The target is an outer membrane protein beta-barrel domain-containing protein.

Target sequence: MKRFIFTALLVSGLTGAIAPHAQAQQDTVKSQQDTTEKRKYKFSVQFGGEEESTRRRSNRDTIRQDQTKGRFMGGLTFTRIDLGLSKLIDDGSFSLSPTNDFLDYKASKTSTVSFDVLQFGYRFNQNFKVYLAGGFDWTLIRLKKDITLLNEPQELSYLQEDIHFEKNRFSSSYVHIPLNFEIRSKENDNGKRFYFVFGPEIGFLLNGKIKQISDERGKQKVKDDYHFQPFRYGGTVRLGYGSLGVFAKYYMNDMFDSPAQKNLRNMSFGVTLGLN

Starting binder sequence: LEHLLDIFEHILDDFQDQYVQADQWLHEAKSDLKSAKRKLKQSSSKKERALLKFLIQVYKFEIKLFKFKKIPYKMSIRIFKRFIAAIKHAMHS

Predicted starting complex, target first:
Amino acid sequence: MKRFIFTALLVSGLTGAIAPHAQAQQDTVKSQQDTTEKRKYKFSVQFGGEEESTRRRSNRDTIRQDQTKGRFMGGLTFTRIDLGLSKLIDDGSFSLSPTNDFLDYKASKTSTVSFDVLQFGYRFNQNFKVYLAGGFDWTLIRLKKDITLLNEPQELSYLQEDIHFEKNRFSSSYVHIPLNFEIRSKENDNGKRFYFVFGPEIGFLLNGKIKQISDERGKQKVKDDYHFQPFRYGGTVRLGYGSLGVFAKYYMNDMFDSPAQKNLRNMSFGVTLGLN
Amino acid sequence: LEHLLDIFEHILDDFQDQYVQADQWLHEAKSDLKSAKRKLKQSSSKKERALLKFLIQVYKFEIKLFKFKKIPYKMSIRIFKRFIAAIKHAMHS
Repeated sequence: MKRFIFTALLVSGLTGAIAPHAQAQQDTVKSQQDTTEKRKYKFSVQFGGEEESTRRRSNRDTIRQDQTKGRFMGGLTFTRIDLGLSKLIDDGSFSLSPTNDFLDYKASKTSTVSFDVLQFGYRFNQNFKVYLAGGFDWTLIRLKKDITLLNEPQELSYLQEDIHFEKNRFSSSYVHIPLNFEIRSKENDNGKRFYFVFGPEIGFLLNGKIKQISDERGKQKVKDDYHFQPFRYGGTVRLGYGSLGVFAKYYMNDMFDSPAQKNLRNMSFGVTLGLN
Repeated sequence: LEHLLDIFEHILDDFQDQYVQADQWLHEAKSDLKSAKRKLKQSSSKKERALLKFLIQVYKFEIKLFKFKKIPYKMSIRIFKRFIAAIKHAMHS
């Protein structure tokens, strides 16, 4: 069942993305072939940083925007990790309603991580590029209450426990696909530049998970969907210099596919670390 | 450092679970492909043969898909093991 559902969702999403692009792609694909040459193919596995070369700067009069190098870039990049905190927003408020009070959480331990593994982009000039990324996005909620979340068919629910949990974590894992619009400065003497990135993103749920540690039960881990939204969308802004930056994300649809959790959303913020 | 280690260990576990799932789905798709090909050889029904031919193409696609899916997970596992080792080393320095 889950295998077939995953395949169907992927094909549906891929068909939608390809169909509009295929109509426009014919012009773009031909341009790609002209600029990349086979031996300089940019699809590579990278640890840290974007492929950036300064030697193409001298041709700016010849190619007003794209410079001949790197008009298309892509591959497995592994270049950035976002580490930060998540906040729940209940009907516009950072305070949880009584309905959602069971999700009360330790703010300093409720974290987010994003890790991008794929990029495909187009550099218009030295200061502007647009790229589609693929990666993973975690939200890890450290619950304050001694509860165990249940995945009832109709709604997100919980069981009040009579034991104390040393750790009670409720988490989601998503594949996310940001579309990034990056504006960046010229390289300075150290080869570093300022950058500003913004754009929408979509996400598809991989799993929900609870992890509980107690003296009575030891370590327990349960995976289920826990009514996390199967499809998530939002936006990101990021500002940085060299290998360091700050980001903020806001997820625009409800965090859960559960009627009692309507208008319960999340945001996150933190630091971006370049890995090159 | 302790909280960061906890987060990265969670992430590593997630990647490992997804890698195992992708491998399991790959095995299931290969088994289904074999079964569908066997049924196609034994079938004389025009409708059944058409359905089986369609399913065979779906399973062939799934095999390619799950082989590709394993690659970023395997690499991410490698990377996060290195991160965890580095964090543990820093904690004991």

All structures and changes in binding described here are computed predictions, and none has been confirmed by measurement.

The first variant makes the binder mutations E28→K, F61→L, L65→M and I79→A. In the starting design, our initial reference, E28 forms a salt bridge with the target's R3, F61 and L65 lie against target helix residues F6, T7, L10 and V11, and I79 meets the target's F78 and F115. This form is predicted to grip the target less tightly, and is dropped. K28 puts a positive charge near R3, L61 only grazes the helix, M65 loses F6, and A79 trades F115 for the target's F47. Any of these could contribute.

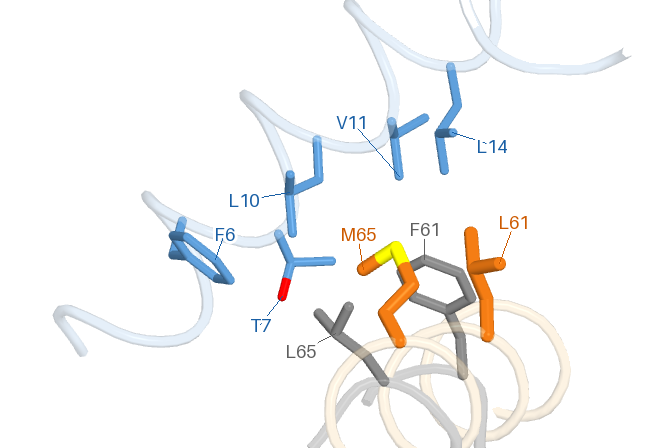
L65→M and F61→L near target F6, T7, L10 and V11, with old side chains gray, new ones orange and target residues blue. These views use one predicted model apiece and draw its polar contacts as dashes; the text follows the consensus of the predictions, so the two can differ.

Next come F15→Y and F61→M. Binder F15 sits among the target's aromatic F115, F136 and W138, while F61 touches its T7 and V11. Interaction with the target is expected to be essentially unaffected, so the reference stays. Y15 keeps F136 and W138 but loses F115, and M61 makes only glancing contact. The hydroxyl and the loss of the ring at 61 both seem tolerable.

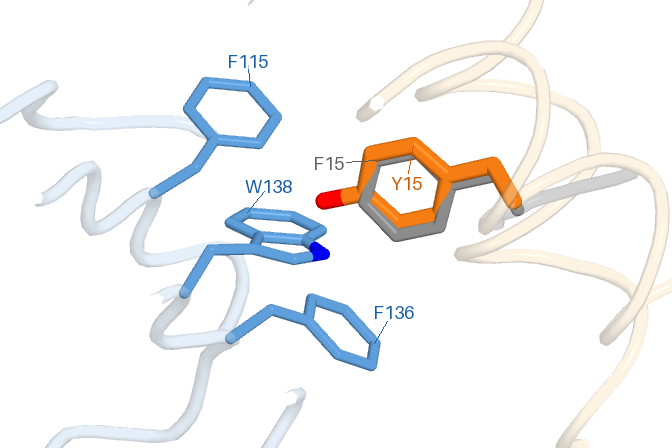
F15→Y beside target F115, F136 and W138.

H10→Q changes a histidine that lies against the target's L140, R169 and K209 and hydrogen-bonds to its R169 and S171. Carrying it, the binder forms a stronger predicted interaction, and this becomes the reference. Glutamine keeps the same partners, so its own contacts don't explain the gain. Nearby, binder I7 shifts from the target's S111 to L140 and binder F8 picks up V113, so the flexible amide may let the first helix settle differently.

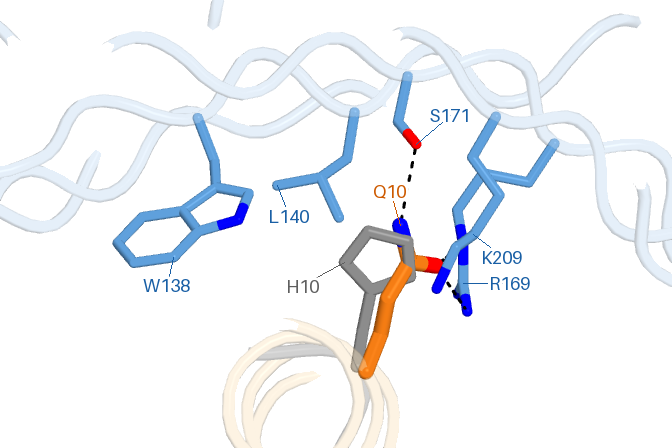
H10→Q with target L140, R169, S171 and K209.

The next variant pairs H3→F with the reversion Q10→H. Binder H3 hydrogen-bonds to the target's S111 and K109 backbone, and Q10 to its R169 and S171. With both mutations introduced, modelled binding is weakened, and neither is kept. F3 still rests against K109 but cannot make those hydrogen bonds, while the contacts gained by binder I7 and F8 disappear. The reversion alone could account for the decline.

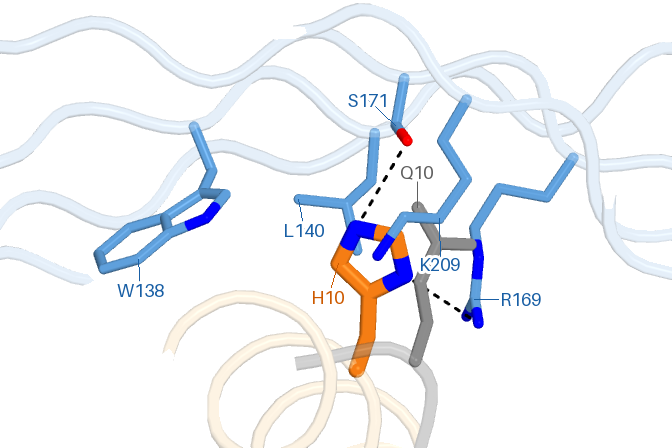
Q10→H with target L140, R169, S171 and K209.

D6→E, A29→E, E62→M and Y73→F come together. Binder D6 pairs with the target's R142, K167 and R169, A29 brushes its R3, E62 bonds to its R3 and T7, and Y73 leans on its F136. Predicted affinity sinks far below the reference, and the variant is discarded. It cannot be placed reliably on the target, leaving no contacts to interpret. Disturbing the salt bridges at 6 and 62 is a plausible cause, though nothing isolates either.

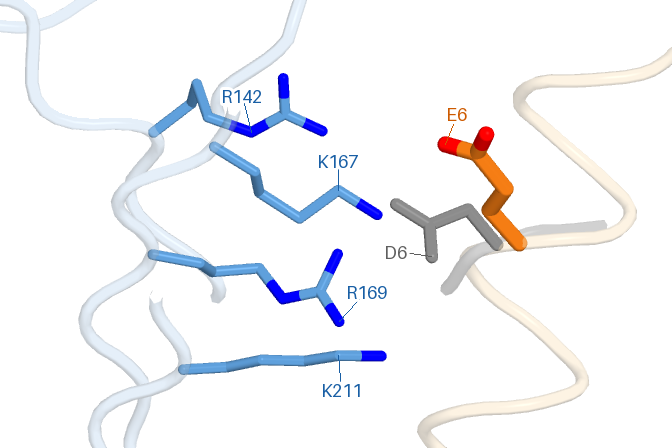
D6→E, laid onto the reference pose, near target R142, K167 and R169.

Q10→H now appears with E62→N. Binder Q10 bonds to the target's R169 and S171, and E62 makes a salt bridge with its R3 and a hydrogen bond to its T7. This form is computed to hold the target less tightly and is set aside. The binder shifts position: H10 retains its bonds, but N62 has no lasting partner. A shorter, neutral side chain is probably a poor match for R3, although the reversion again clouds the comparison.

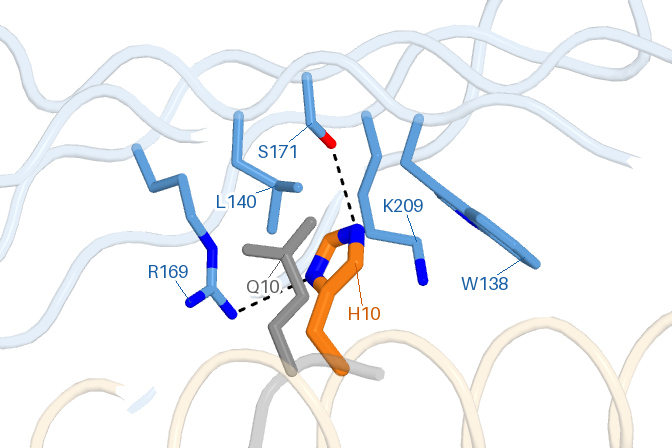
Q10→H alongside target W138, L140, R169 and S171.

I11→V and Y73→N shrink two binder side chains, the first touching the target's V113 and W138, the second its F136. The predicted interaction is about as favourable as before, and the reference is unchanged. V11 keeps both partners, whereas N73 only skims F136. Position 11 apparently can spare a methyl group, and the ring at 73 seems dispensable.

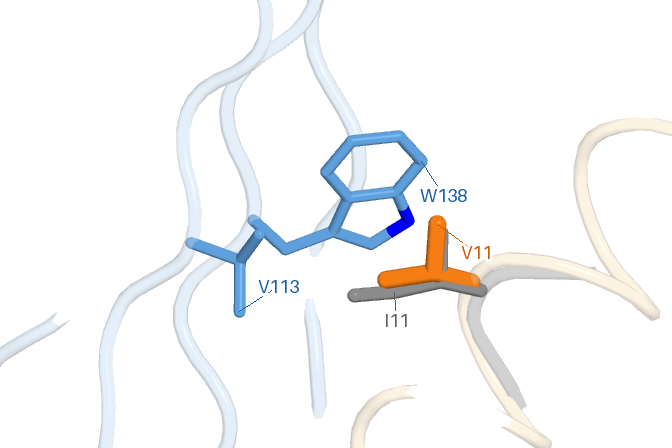
I11→V beside target V113 and W138.

Q18→F and F61→L alter residues that are only lightly engaged in the reference, Q18 with the target's L206 and N207, and F61 with its T7 and V11. With these, the modelled interaction is stronger, and both are carried forward. F18 lies against the target's S173, L206 and N207, and binder D14 gains a hydrogen bond to S173, while L61 remains marginal. A ring covering the exposed leucine is the likelier source of the gain, though it is not tested alone.

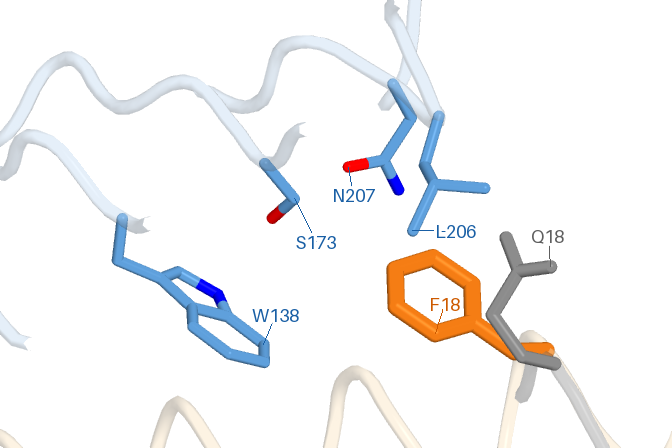
Q18→F with target S173, L206 and N207.

D6→Q and D14→F replace two binder aspartates. D6 pairs with the target's K167 and R169, while D14 hydrogen-bonds to its W138 and S173 and forms a salt bridge with its K209. Predicted binding is greatly weakened, and the reference stands. No trustworthy arrangement of the complex emerges. Removing negative charge opposite so basic a surface is the probable reason, perhaps compounded by the bulk of F14.

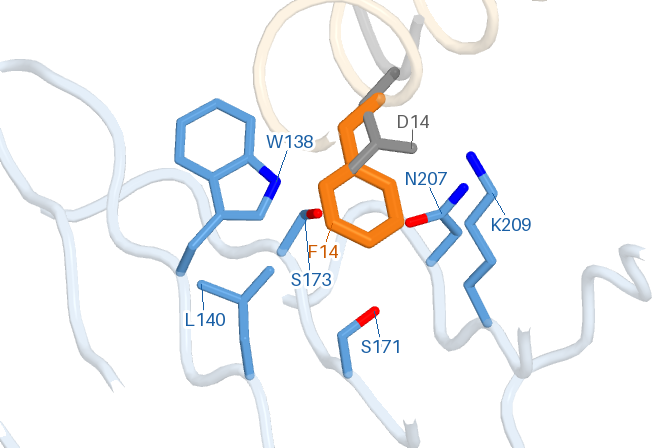
D14→F, laid onto the reference pose, among target W138, S173 and K209.

The next set is D17→E, L51→Y, K69→L and P72→I. Binder D17 pairs with the target's K223, L51 has no regular partner, K69 touches the target's F6, and P72 its V117. Computed affinity rises, and this variant becomes the reference. The longer E17 reaches the target's K209 and K221 as well as K223, and I72 spreads over its L76, V117 and F136. L69 offers F6 a nonpolar neighbour, while Y51 stays off the interface. Replacing proline may also steady the second helix, but the credit cannot be divided.

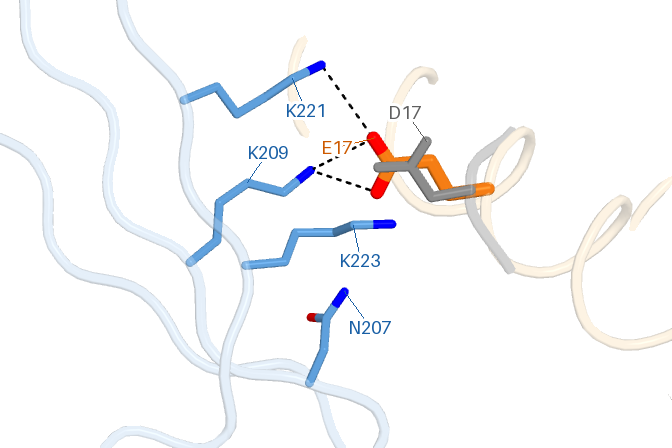
D17→E with target K209, K221 and K223.

D14→R, by itself, reverses the charge of the binder residue linking the target's W138, S173 and K209. The resulting form is predicted to grip far less tightly and is not retained. Arginine finds hydrogen bonds to the target's S171, S173 and N207, but loses the one to W138 and puts its positive charge next to K209. Together with the F14 variant, this suggests the site needs a small acidic residue, and that new hydrogen bonds cannot compensate.

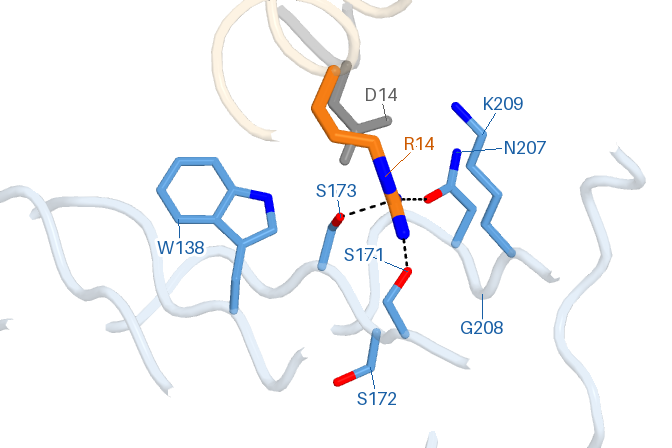
D14→R among target W138, S171, S173, N207 and K209.

E17→D, S43→T, F66→Y and I72→V follow. Binder E17 spans the target's K209, K221 and K223, S43 is in a loop without stable target contact, F66 meets the target's R3 and F6, and I72 its L76, V117 and F136. Interaction is expected to be largely unaffected, so the reference remains. D17 keeps only K223 and V72 loses L76, while Y66 gives up F6 but hydrogen-bonds to the target's T7 and R3 backbone. Either these changes offset each other, or the extra reach at 17 and 72 matters little.

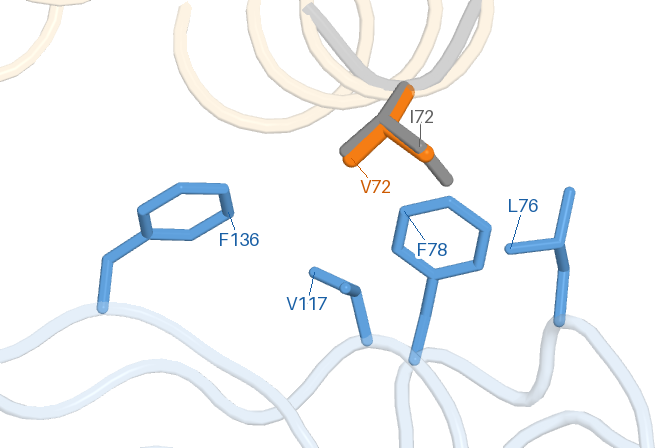
I72→V near target L76, V117 and F136.

F68→L removes a binder ring that rests against the target's L76 and L118. The predicted interaction roughly matches that of the reference, and F68 stays. Leucine holds on to L76 and lets go of L118, suggesting that the latter contact adds little.

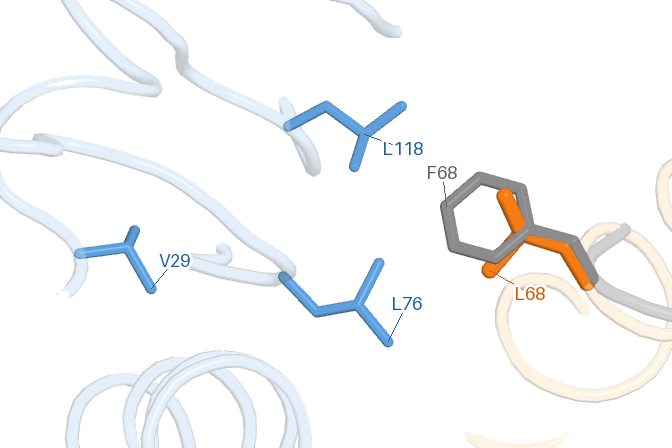
F68→L near target L76 and L118.

Another variant combines Q10→H, W25→D, A29→V and K64→H. Binder Q10 bonds to the target's R169 and S171, W25 covers its K2, R3 and F6, A29 grazes R3, and K64 makes no consistent contact. Modelled binding is left essentially unchanged, and the mutations are not adopted. H10 keeps the hydrogen bonds, D25 is only just in reach of R3, V29 sits more fully against it, and H64 remains unengaged. Histidine's cost at 10 may therefore depend on context or be offset here, and the tryptophan appears replaceable.

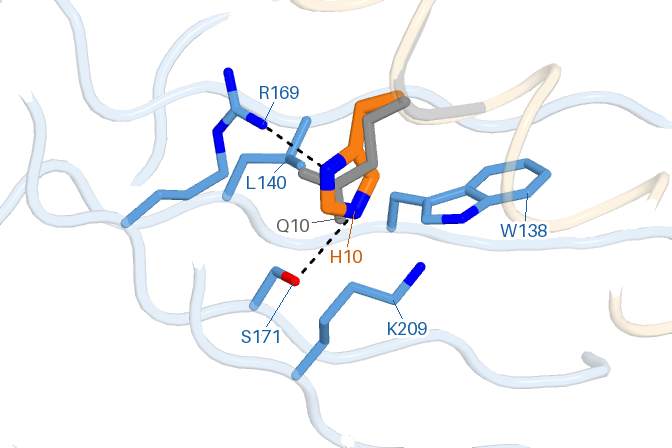
Q10→H next to target L140, R169 and S171.

I7→V trims the binder side chain that touches the target's L140. Predicted affinity stays about level, and the reference keeps isoleucine. Valine still reaches L140, so a smaller branched hydrophobic residue seems sufficient.

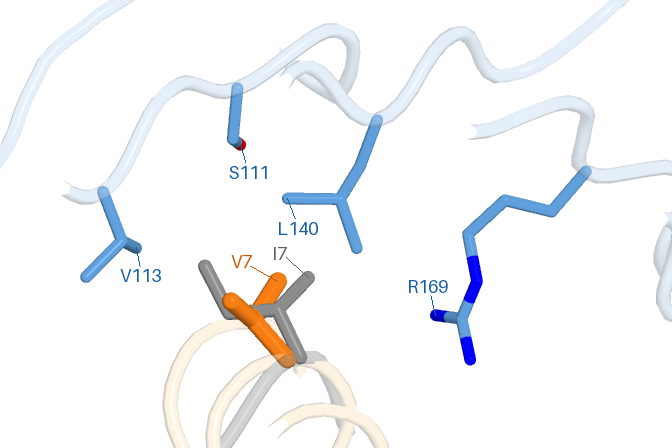
I7→V with target S111, V113 and L140.

L61→M and F83→W change binder residues that touch the target's V11 and, faintly, its I81, respectively. This form is computed to grip about as tightly, and the reference is retained. M61 keeps V11, and W83 lies across the target's I81 and F115, while binder F8 loses V113. The added aromatic surface may simply be balanced by that loss.

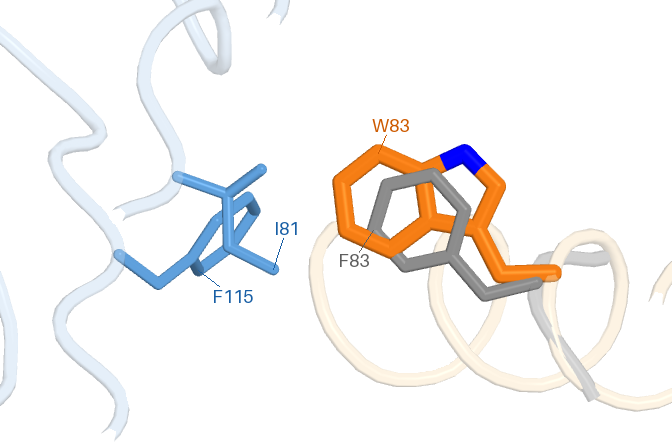
F83→W against target I81 and F115.

The best design overall carries H10→Q, D17→E, Q18→F, L51→Y, F61→L, K69→L and P72→I. It is predicted to bind far better than the start, with a confidently modelled interface.

Final binder sequence: LEHLLDIFEQILDDFQEFYVQADQWLHEAKSDLKSAKRKLKQSSSKKERAYLKFLIQVYKLEIKLFKFLKIIYKMSIRIFKRFIAAIKHAMHS

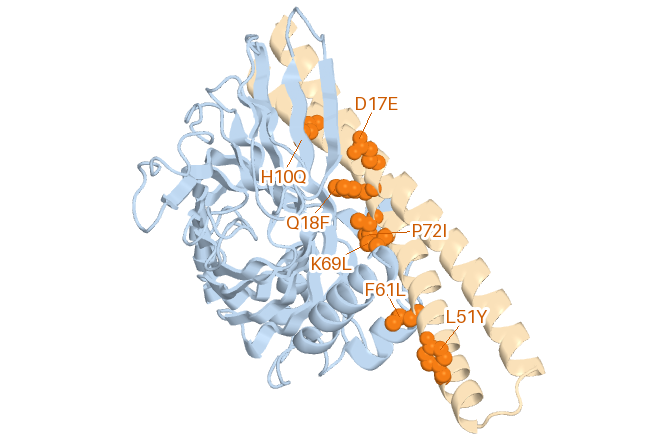
The final complex, with the target pale blue, the binder pale orange and side chains that differ from the start as orange spheres.

The predictions favour a binder that meets this target's basic patches with acidic side chains. The clearest case is binder D14, between the target's W138, S173 and K209. Binder D6 faces R142, K167 and R169, and D13 and E17 face the lysines around K221, with aspartate also tolerated at 17. Binder E28, D32 and E62 surround the target's R3. Glutamine is preferred at 10, bonding to the target's R169 and S171.

The nonpolar surfaces call for hydrophobic partners: binder 7, 8, 11 and 15 along the target's strands, phenylalanine at 18 over its L206, leucine at 69 against its F6, and 72, 79 and 80 over its V117, F78 and F115. Modest changes at binder 7, 11, 15, 61, 68, 72 and 83 make little predicted difference. Above all, avoid a positive charge at 14. Bulk there, changes to D6, and loss of the acids at 28 and 62 also warrant caution, though they appear only in combinations that fare worse.